Reshaping a nanobody against an Acinetobacter DUF4864 protein

Our target is a DUF4864 domain-containing protein from Acinetobacter. The site is a face of beta strands, bordered by a helix and a short loop, where hydrophobic and charged side chains lie close together.

The target sequence: MIAASAQQNSKSAILFEALIDRNSEKIMALVEPNVRAAFLQNPDALNHVYGILPNYFLDQAEIVAVAQIDEQSAGEITKIDYAYIYPEEIVLLSVVYQGHEGGDDVVGLWVDVQHSTSS

The starting nanobody: QVQLVESGGGLVRPGGSLRLSCAASGSTYSINAMGWYRQAPGKQRELVARINFVGITKYADSVKGRFTISRDNAKNAVYLQMNSLKPEDTAVYYCNAEGLYPFGGHYWGQGTQVTVSS

Predicted starting complex, target first:
């Protein structure tokens, strides 16, 4: 079974806390230059995420999936999917790390929020 | 980079059914949600159905109970089963994929026409 490294899980939690805190400066410091450049080219991307995120941090995440991918343009990457389960919603966080060796260089990020309602 | 290829549109009578398909290719690891939007003449493009990587769906109120979105993760494909079609469902339907890199990006297909008419 592929597993996330302790280093990766720790960084993902720090990144999630920075997102919950709406701390753009800290988020920028936690990601690699290509992700940072994408945020600078589209500064409203973080504002959208801030508009959907809950207002308090949960320090307990469920790991939904871990995948090691060998992608032509990005090379070796590790994608980790987390779920933070709040009383009325689920926050889904995907973090992509460079390499297959458990490193914590963040090269991808995705956030979604699912409310507890009928589909 | 992600490319989306749609199929399945056409002309159908009211009460009929159509199944739309969309296949993603390229850097598909970056796709965490896929869906369908539609645009009728003179109207804004609107969400019809969306499914994320864990299988959670969202539907427009106007299609709930009639349309079903599904995803085949192995094929990086999304499908929209449209039943009990009404004239107000007439629109161009666009496949959409939400990319994880760069943050918040969307990829769009070229659209497929669905016409519901007697």
């Amino acid at each position: 079974m592929i597993a996330a490294s302790a280093q990766q899980n720790s960084k993902s939690a720090i990144l999630f806390e920075a997102l919950i805190d709406r701390n753009s400066e800290k988020i920028m410091a936690l990601v690699e230059p290509n992700v940072r450049a994408a945020f600078l080219q589209n500064p409203d991307a973080l504002n959208h995420v801030y508009g959907i995120l809950p207002n308090y941090f949960l320090d307990q995440a469920e790991i939904v999936a871990v995948a090691q991918i060998d992608e032509q343009s990005a090379g070796e990457i590790t994608k980790i999917d987390y779920a933070y389960i709040y009383p009325e919603e689920i926050v889904l966080l995907s973090v992509v790390y460079q390499g297959h060796e458990g490193g914590d260089d963040v090269v991808g990020l995705w956030v979604d929020v699912q409310h507890s309602t009928s589909s | 980079q992600v490319q989306l290829v749609e199929s399945g549109g056409g002309l159908v009578r009211p009460g009929g059914s159509l199944r739309l398909s969309c296949a993603a290719s390229g850097s598909t690891y970056s796709i965490n949600a896929m869906g369908w939007y539609r645009q009728a003449p003179g109207k804004q493009r609107e969400l019809v159905a969306r499914i994320n990587f864990v299988g959670i769906t969202k539907y427009a109120d106007s299609v709930k109970g009639r349309f079903t979105i599904s995803r085949d993760n192995a094929k990086n494909a999304v499908y929209l089963q449209m039943n009990s079609l009404k004239p107000e469902d007439t629109a161009v339907y666009y496949c959409n994929a939400e990319g994880l890199y760069p943050f918040g990006g969307h990829y769009w297909g070229q659209g497929t026409q669905v016409t519901v008419s007697s």

Residues are numbered sequentially along each chain, not by an antibody scheme. Nothing here is measured in a lab: the structures are computed, and every effect is judged by how a prediction model rates the interface.

We replace residues only in the nanobody's binding loops, CDR1 to CDR3. Each mutant is built from, and compared with, the best design so far, which we call the reference.

1. We begin with Tyr29His in CDR1, plus Glu98Tyr and Tyr101Phe in CDR3. The predicted effect is strongly negative. In the reference, Tyr29 rests against the target's Ile69, Glu71 and Ile77, Glu98 grazes its Trp110, and Tyr101 meets its Val107. The mutant cannot be placed reliably, so we cannot single out a cause.

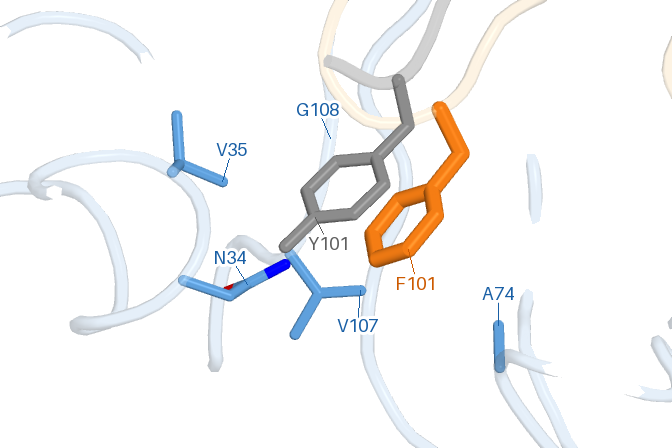
Tyr101Phe near target Ala74 and Val107, with the old side chain gray, the new one orange and target residues blue, as in all close-ups. Only one of the repeated predictions is pictured each time, with dashes for its possible hydrogen bonds; the text follows the consensus of the predictions, so the two can differ.

2. Ile56Phe, in CDR2, is expected to enhance affinity. Isoleucine touches only the target's Gln114, whereas phenylalanine also reaches Ile90 and Leu92, plausibly covering an exposed hydrophobic patch on the strands. Elsewhere, the binder's Glu98 gains a hydrogen bond to target Trp110. This mutant becomes the reference.

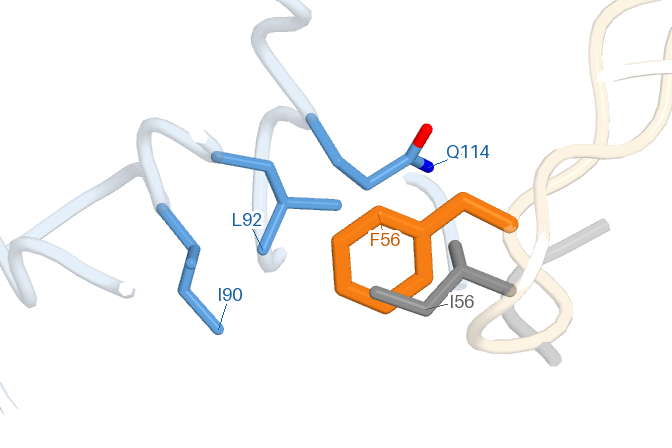
Ile56Phe beside target Ile90, Leu92 and Gln114.

3. With Ser27Asp in CDR1 and Glu98Leu and Phe103Pro in CDR3, predicted binding is much weaker. In the reference, Ser27 and Glu98 hydrogen-bond to the target's Glu71 and Trp110 respectively, and Phe103 lies against its Phe39, Ala45 and Leu109. Aspartate might repel Glu71, and leucine's side chain cannot hydrogen-bond, but without a dependable model these remain guesses.

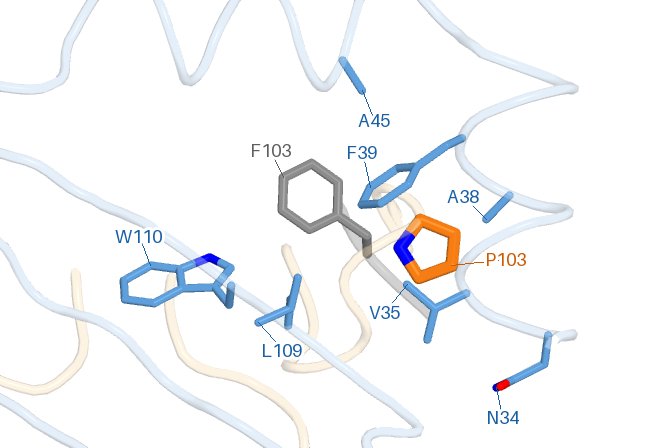
Phe103Pro, overlaid on the earlier design's pose, near target Phe39, Ala45 and Leu109.

4. Tyr101Arg alone makes the nanobody far less likely to bind, by the model. Tyrosine touches the target's Ala74 and Val107; arginine loses Ala74 but keeps Val107 and hydrogen-bonds to its backbone. The contacts hardly explain so large a drop, though a charge may be costly in these nonpolar surroundings.

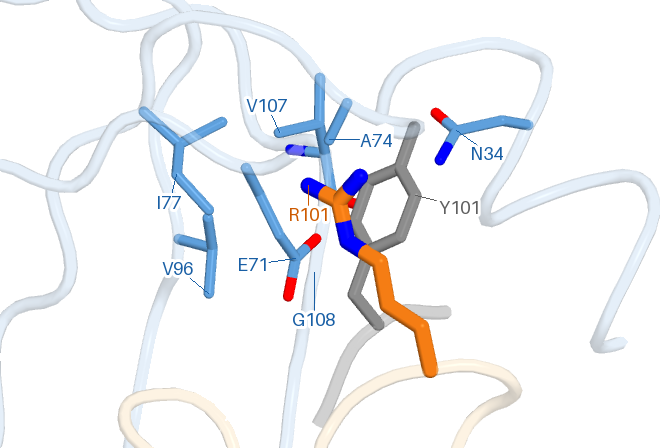
Tyr101Arg near target Ala74, Val96 and Val107.

5. Next come Tyr29Trp, Phe53Arg in CDR2, and Glu98Tyr, which together are expected to reduce affinity sharply. They alter the residues that meet the target's Ile69, Glu71 and Ile77, lean on its Asp81 and Trp110, and hydrogen-bond to Trp110, respectively. No trustworthy complex emerges to show which replacement matters.

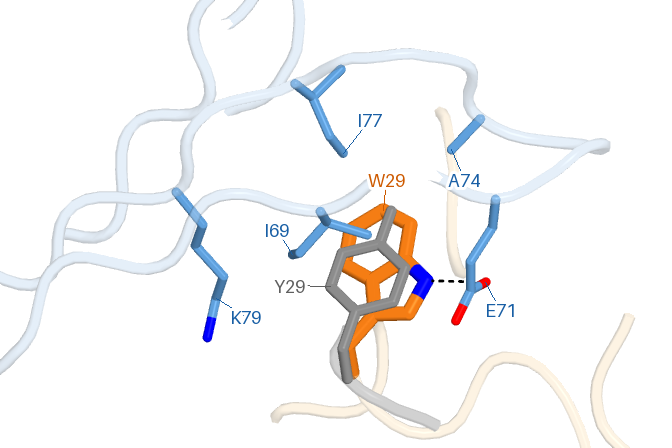
Tyr29Trp near target Ile69, Glu71 and Ile77.

6. For Phe56Gln, the predicted effect is negative. Glutamine retains the target's Gln114 but gives up Ile90 and Leu92. A polar amide is presumably a poor partner for that hydrophobic pair.

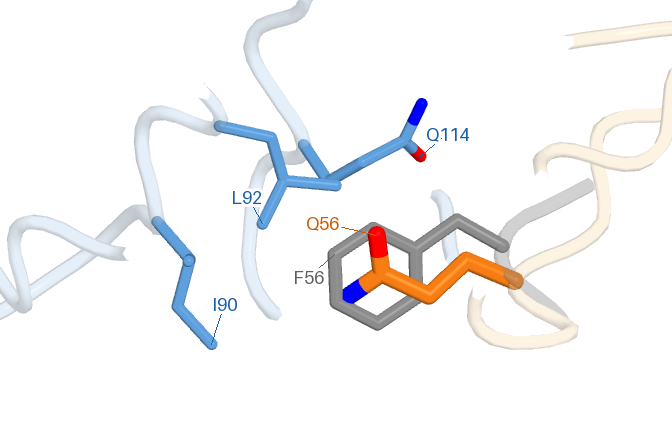
Phe56Gln beside target Ile90, Leu92 and Gln114.

7. Phe103Leu leaves predicted binding about the same. Leucine keeps the ring's contacts with the target's Phe39, Ala45 and Leu109, and adds Val49 and Trp110. An aromatic side chain seems unnecessary here, but the wider contact brings no gain, so Phe103 stays.

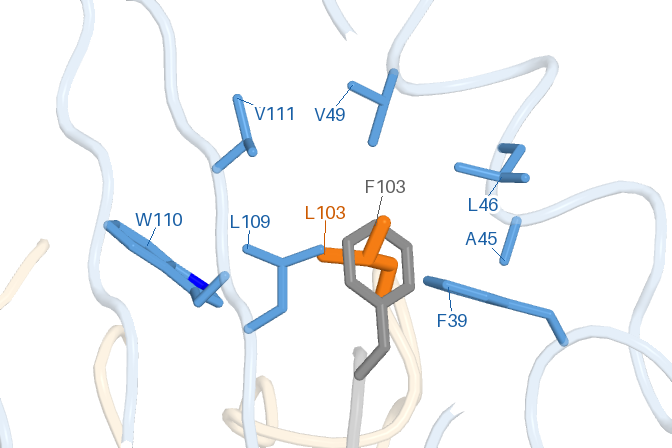
Phe103Leu among target Phe39, Ala45, Val49, Leu109 and Trp110.

8. Phe56Val gives weaker predicted binding. Valine is hydrophobic, yet of phenylalanine's partners on the target, Ile90, Leu92 and Gln114, it keeps only the last. Size appears to matter as well.

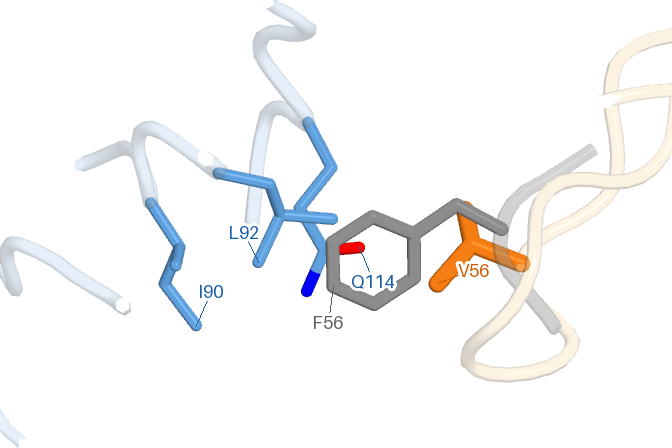
Phe56Val with target Ile90, Leu92 and Gln114.

9. Pairing Tyr29Thr with Asn32Trp in CDR1 has a strongly negative predicted effect. Threonine shrinks the side chain facing the target's Ile69, Glu71 and Ile77. Tryptophan replaces an asparagine that hydrogen-bonds to target Lys79 and Ser94 and sits against Trp110. Crowding there is plausible, but the mutant's placement is too uncertain to tell.

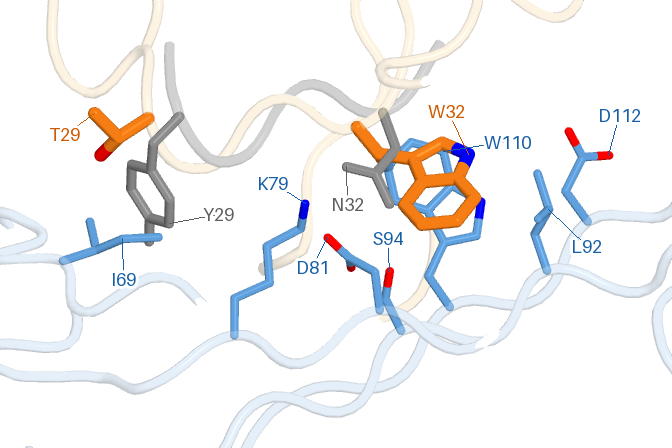
Asn32Trp and Tyr29Thr near target Ile69, Lys79, Ser94 and Trp110.

10. Tyr101Thr is essentially neutral in the prediction. Where tyrosine lies against the target's Ala74 and Val107, threonine only brushes Asn34, Val107 and Gly108, while the binder's Phe103 picks up target Trp110. The ring at 101 looks dispensable, though the reference is unchanged.

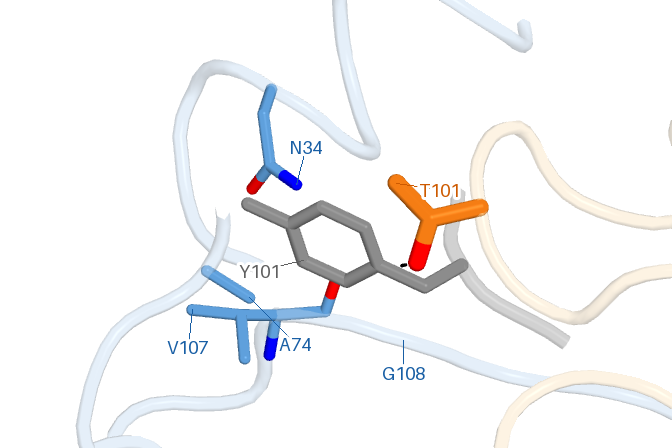
Tyr101Thr near target Asn34, Val107 and Gly108.

11. Phe56Met is expected to leave affinity roughly as it is. Methionine keeps the target's Gln114 but loses Ile90 and Leu92, and the binder's Val54 also lets go of Leu92. The contacts do not explain why it fares better than valine or glutamine; being both long and nonpolar may help. We keep Phe56.

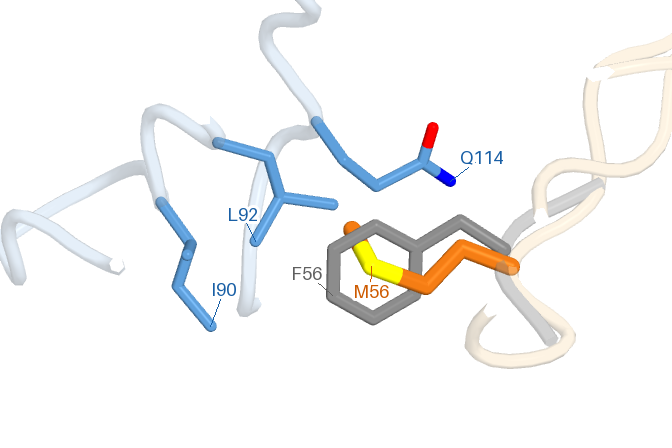
Phe56Met beside target Ile90, Leu92 and Gln114.

12. Carrying Asn52Thr and Phe56Ile in CDR2, this mutant is less likely to bind, by the model. Asn52 touches the target's Trp110 and hydrogen-bonds to Asp112; threonine meets Leu92 instead. Ile56 again reaches only Gln114. Since isoleucine already trails phenylalanine there, we cannot isolate any cost of Thr52.

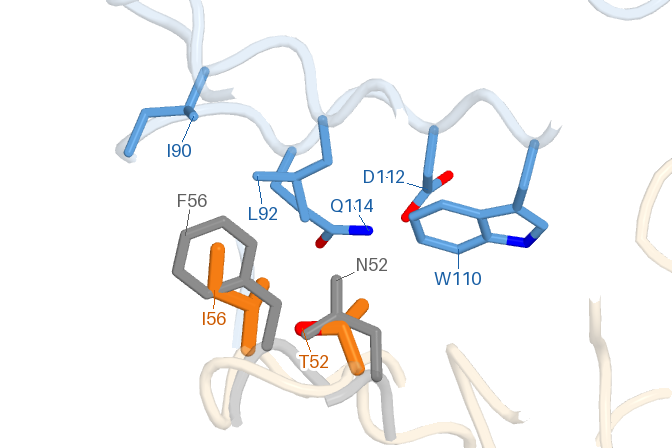
Asn52Thr and Phe56Ile near target Leu92, Trp110, Asp112 and Gln114.

13. Combining Tyr29Phe, Tyr101Phe and Phe103Leu has little predicted effect. Phe29 preserves the contacts with the target's Ile69, Glu71 and Ile77, suggesting the hydroxyl is not needed. Phe101 trades Ala74 and Val107 for Ala38, and Leu103 this time finds no stable partner. The binder's Lys58 gains a hydrogen bond to the backbone of target Val113, possibly offsetting that loss. The reference stands.

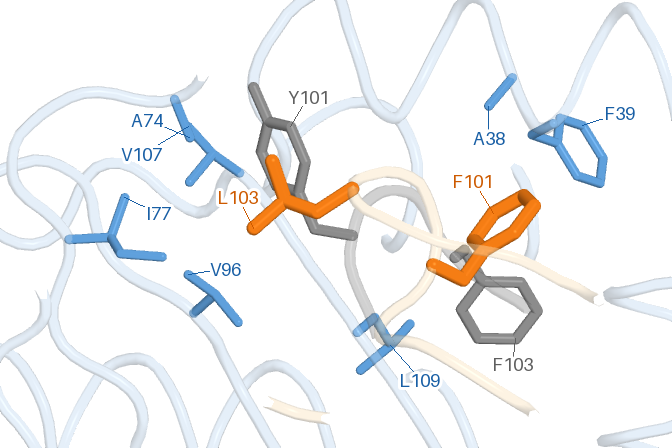
Tyr101Phe and Phe103Leu near target Ala38, Phe39, Val107 and Leu109.

14. With Tyr29Met and Tyr101Ile, predicted binding is stronger. Methionine keeps the target's Ile69 but releases Glu71 and Ile77, and isoleucine moves from Ala74 and Val107 to Val96. Aliphatic side chains may suit these nonpolar strand residues, although we cannot divide the credit. Both replacements enter the reference.

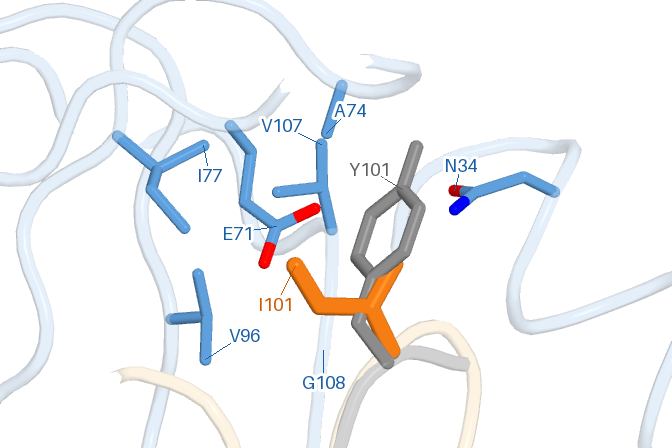
Tyr101Ile near target Ala74, Val96 and Val107.

15. Asn32Leu is expected to reduce affinity greatly. The model can no longer settle on a complex. Leucine is close to asparagine in size but cannot make its hydrogen bonds to the target's Lys79 and Ser94. With this single replacement, and tryptophan's result earlier, we can infer that the polar amide matters.

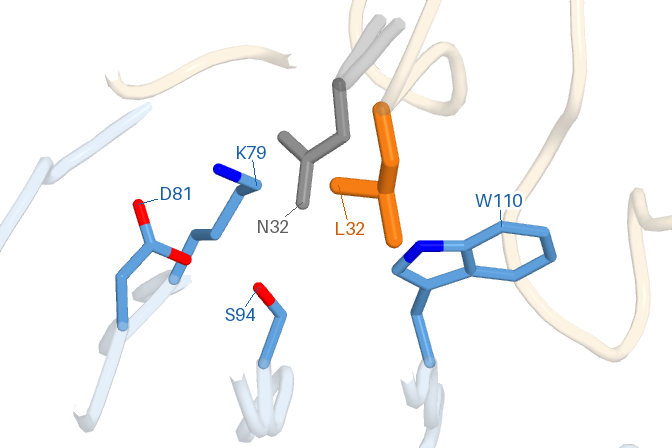
Asn32Leu near target Lys79, Ser94 and Trp110.

16. For Asn52Ile with Phe56Thr, the predicted effect is large and negative. Ile52 exchanges the hydrogen bond to the target's Asp112 for contact with Trp110 and Gln114. Thr56 keeps Gln114 but leaves Ile90 and Leu92. Both losses may contribute.

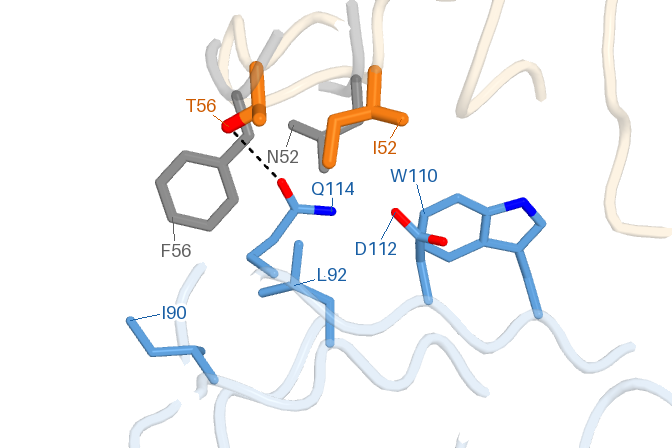
Asn52Ile and Phe56Thr near target Ile90, Trp110, Asp112 and Gln114.

17. Asn52Leu together with Leu100Phe in CDR3 yields weaker predicted binding. Leu52 touches the target's Trp110 instead of hydrogen-bonding to Asp112. Phe100 retains Lys79, Val96 and a backbone hydrogen bond with Leu109, but loses Trp110. The binder's Phe53 also slips off Asp81 and Trp110, while its Ser30 and Ile101 gain target Glu71 and Ala74. Either replacement could be disturbing the fit around Trp110.

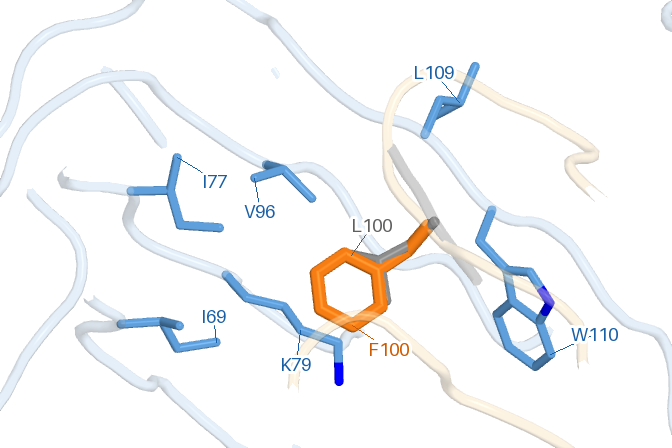
Leu100Phe near target Lys79, Val96, Leu109 and Trp110.

18. Three CDR3 replacements, Leu100Pro, Ile101Val and Phe103Thr, make the nanobody more likely to bind, by the model. Proline keeps leucine's contacts with the target's Lys79, Val96 and Trp110 and the backbone hydrogen bond with Leu109, and now also nestles against Ser94, Gly108 and Leu109. Val101 stays on Val96. Thr103 keeps Phe39 and Leu109, trades Ala45 and Val49 for Val35, and hydrogen-bonds to the Leu109 backbone. The binder's Pro102 leaves target Asn34, Val35 and Ala38. A compact, stiffer loop may sit closer to the strands, though no replacement is tested alone. All three are kept.

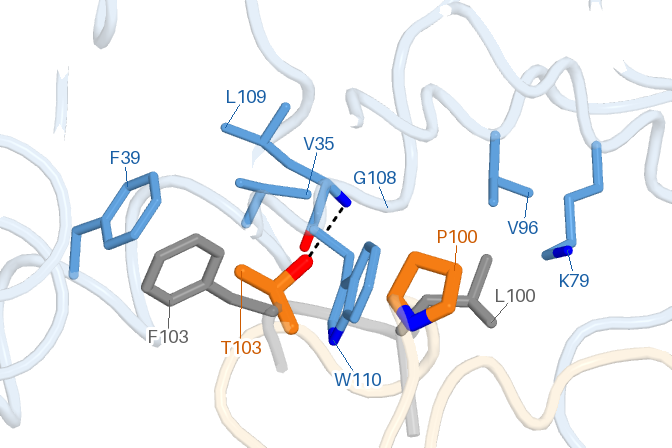
Leu100Pro and Phe103Thr near target Phe39, Lys79, Val96, Leu109 and Trp110.

That last mutant is the best overall, combining Tyr29Met, Ile56Phe, Leu100Pro, Tyr101Val and Phe103Thr. Its interface is modelled with confidence, and its predicted binding is far stronger than at the start.

The final nanobody: QVQLVESGGGLVRPGGSLRLSCAASGSTMSINAMGWYRQAPGKQRELVARINFVGFTKYADSVKGRFTISRDNAKNAVYLQMNSLKPEDTAVYYCNAEGPVPTGGHYWGQGTQVTVSS

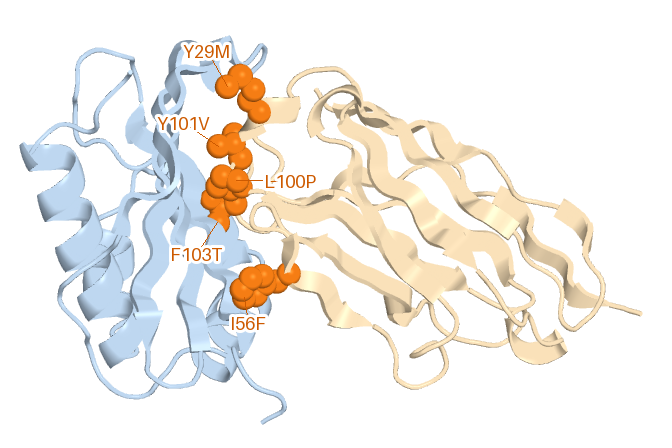
The whole final complex, target pale blue and binder pale orange, with side chains that differ from the start as orange spheres.

So what does this target want? The predictions favor polar partners for its polar strand residues, most clearly the binder's Asn32 against target Lys79 and Ser94. They also favor keeping Asn52 and Glu98, bonded to target Asp112 and Trp110, although neither is replaced alone. The final model retains the binder's Ser27 hydrogen bond to Glu71, its Arg50 salt bridge to Asp112, and Phe53 against Asp81, Leu92 and Trp110.

Around that core, the predictions favor a large nonpolar side chain at binder position 56, phenylalanine or methionine, and accept methionine or an aromatic tyrosine or phenylalanine at 29, facing target Ile69. In CDR3, the preferred combination is compact: proline at 100 across the strands, valine at 101 on target Val96, and threonine at 103 bonded to the Leu109 backbone. The choices to avoid, by the model, are hydrophobic replacements at 32, short or polar side chains at 56, and arginine at 101.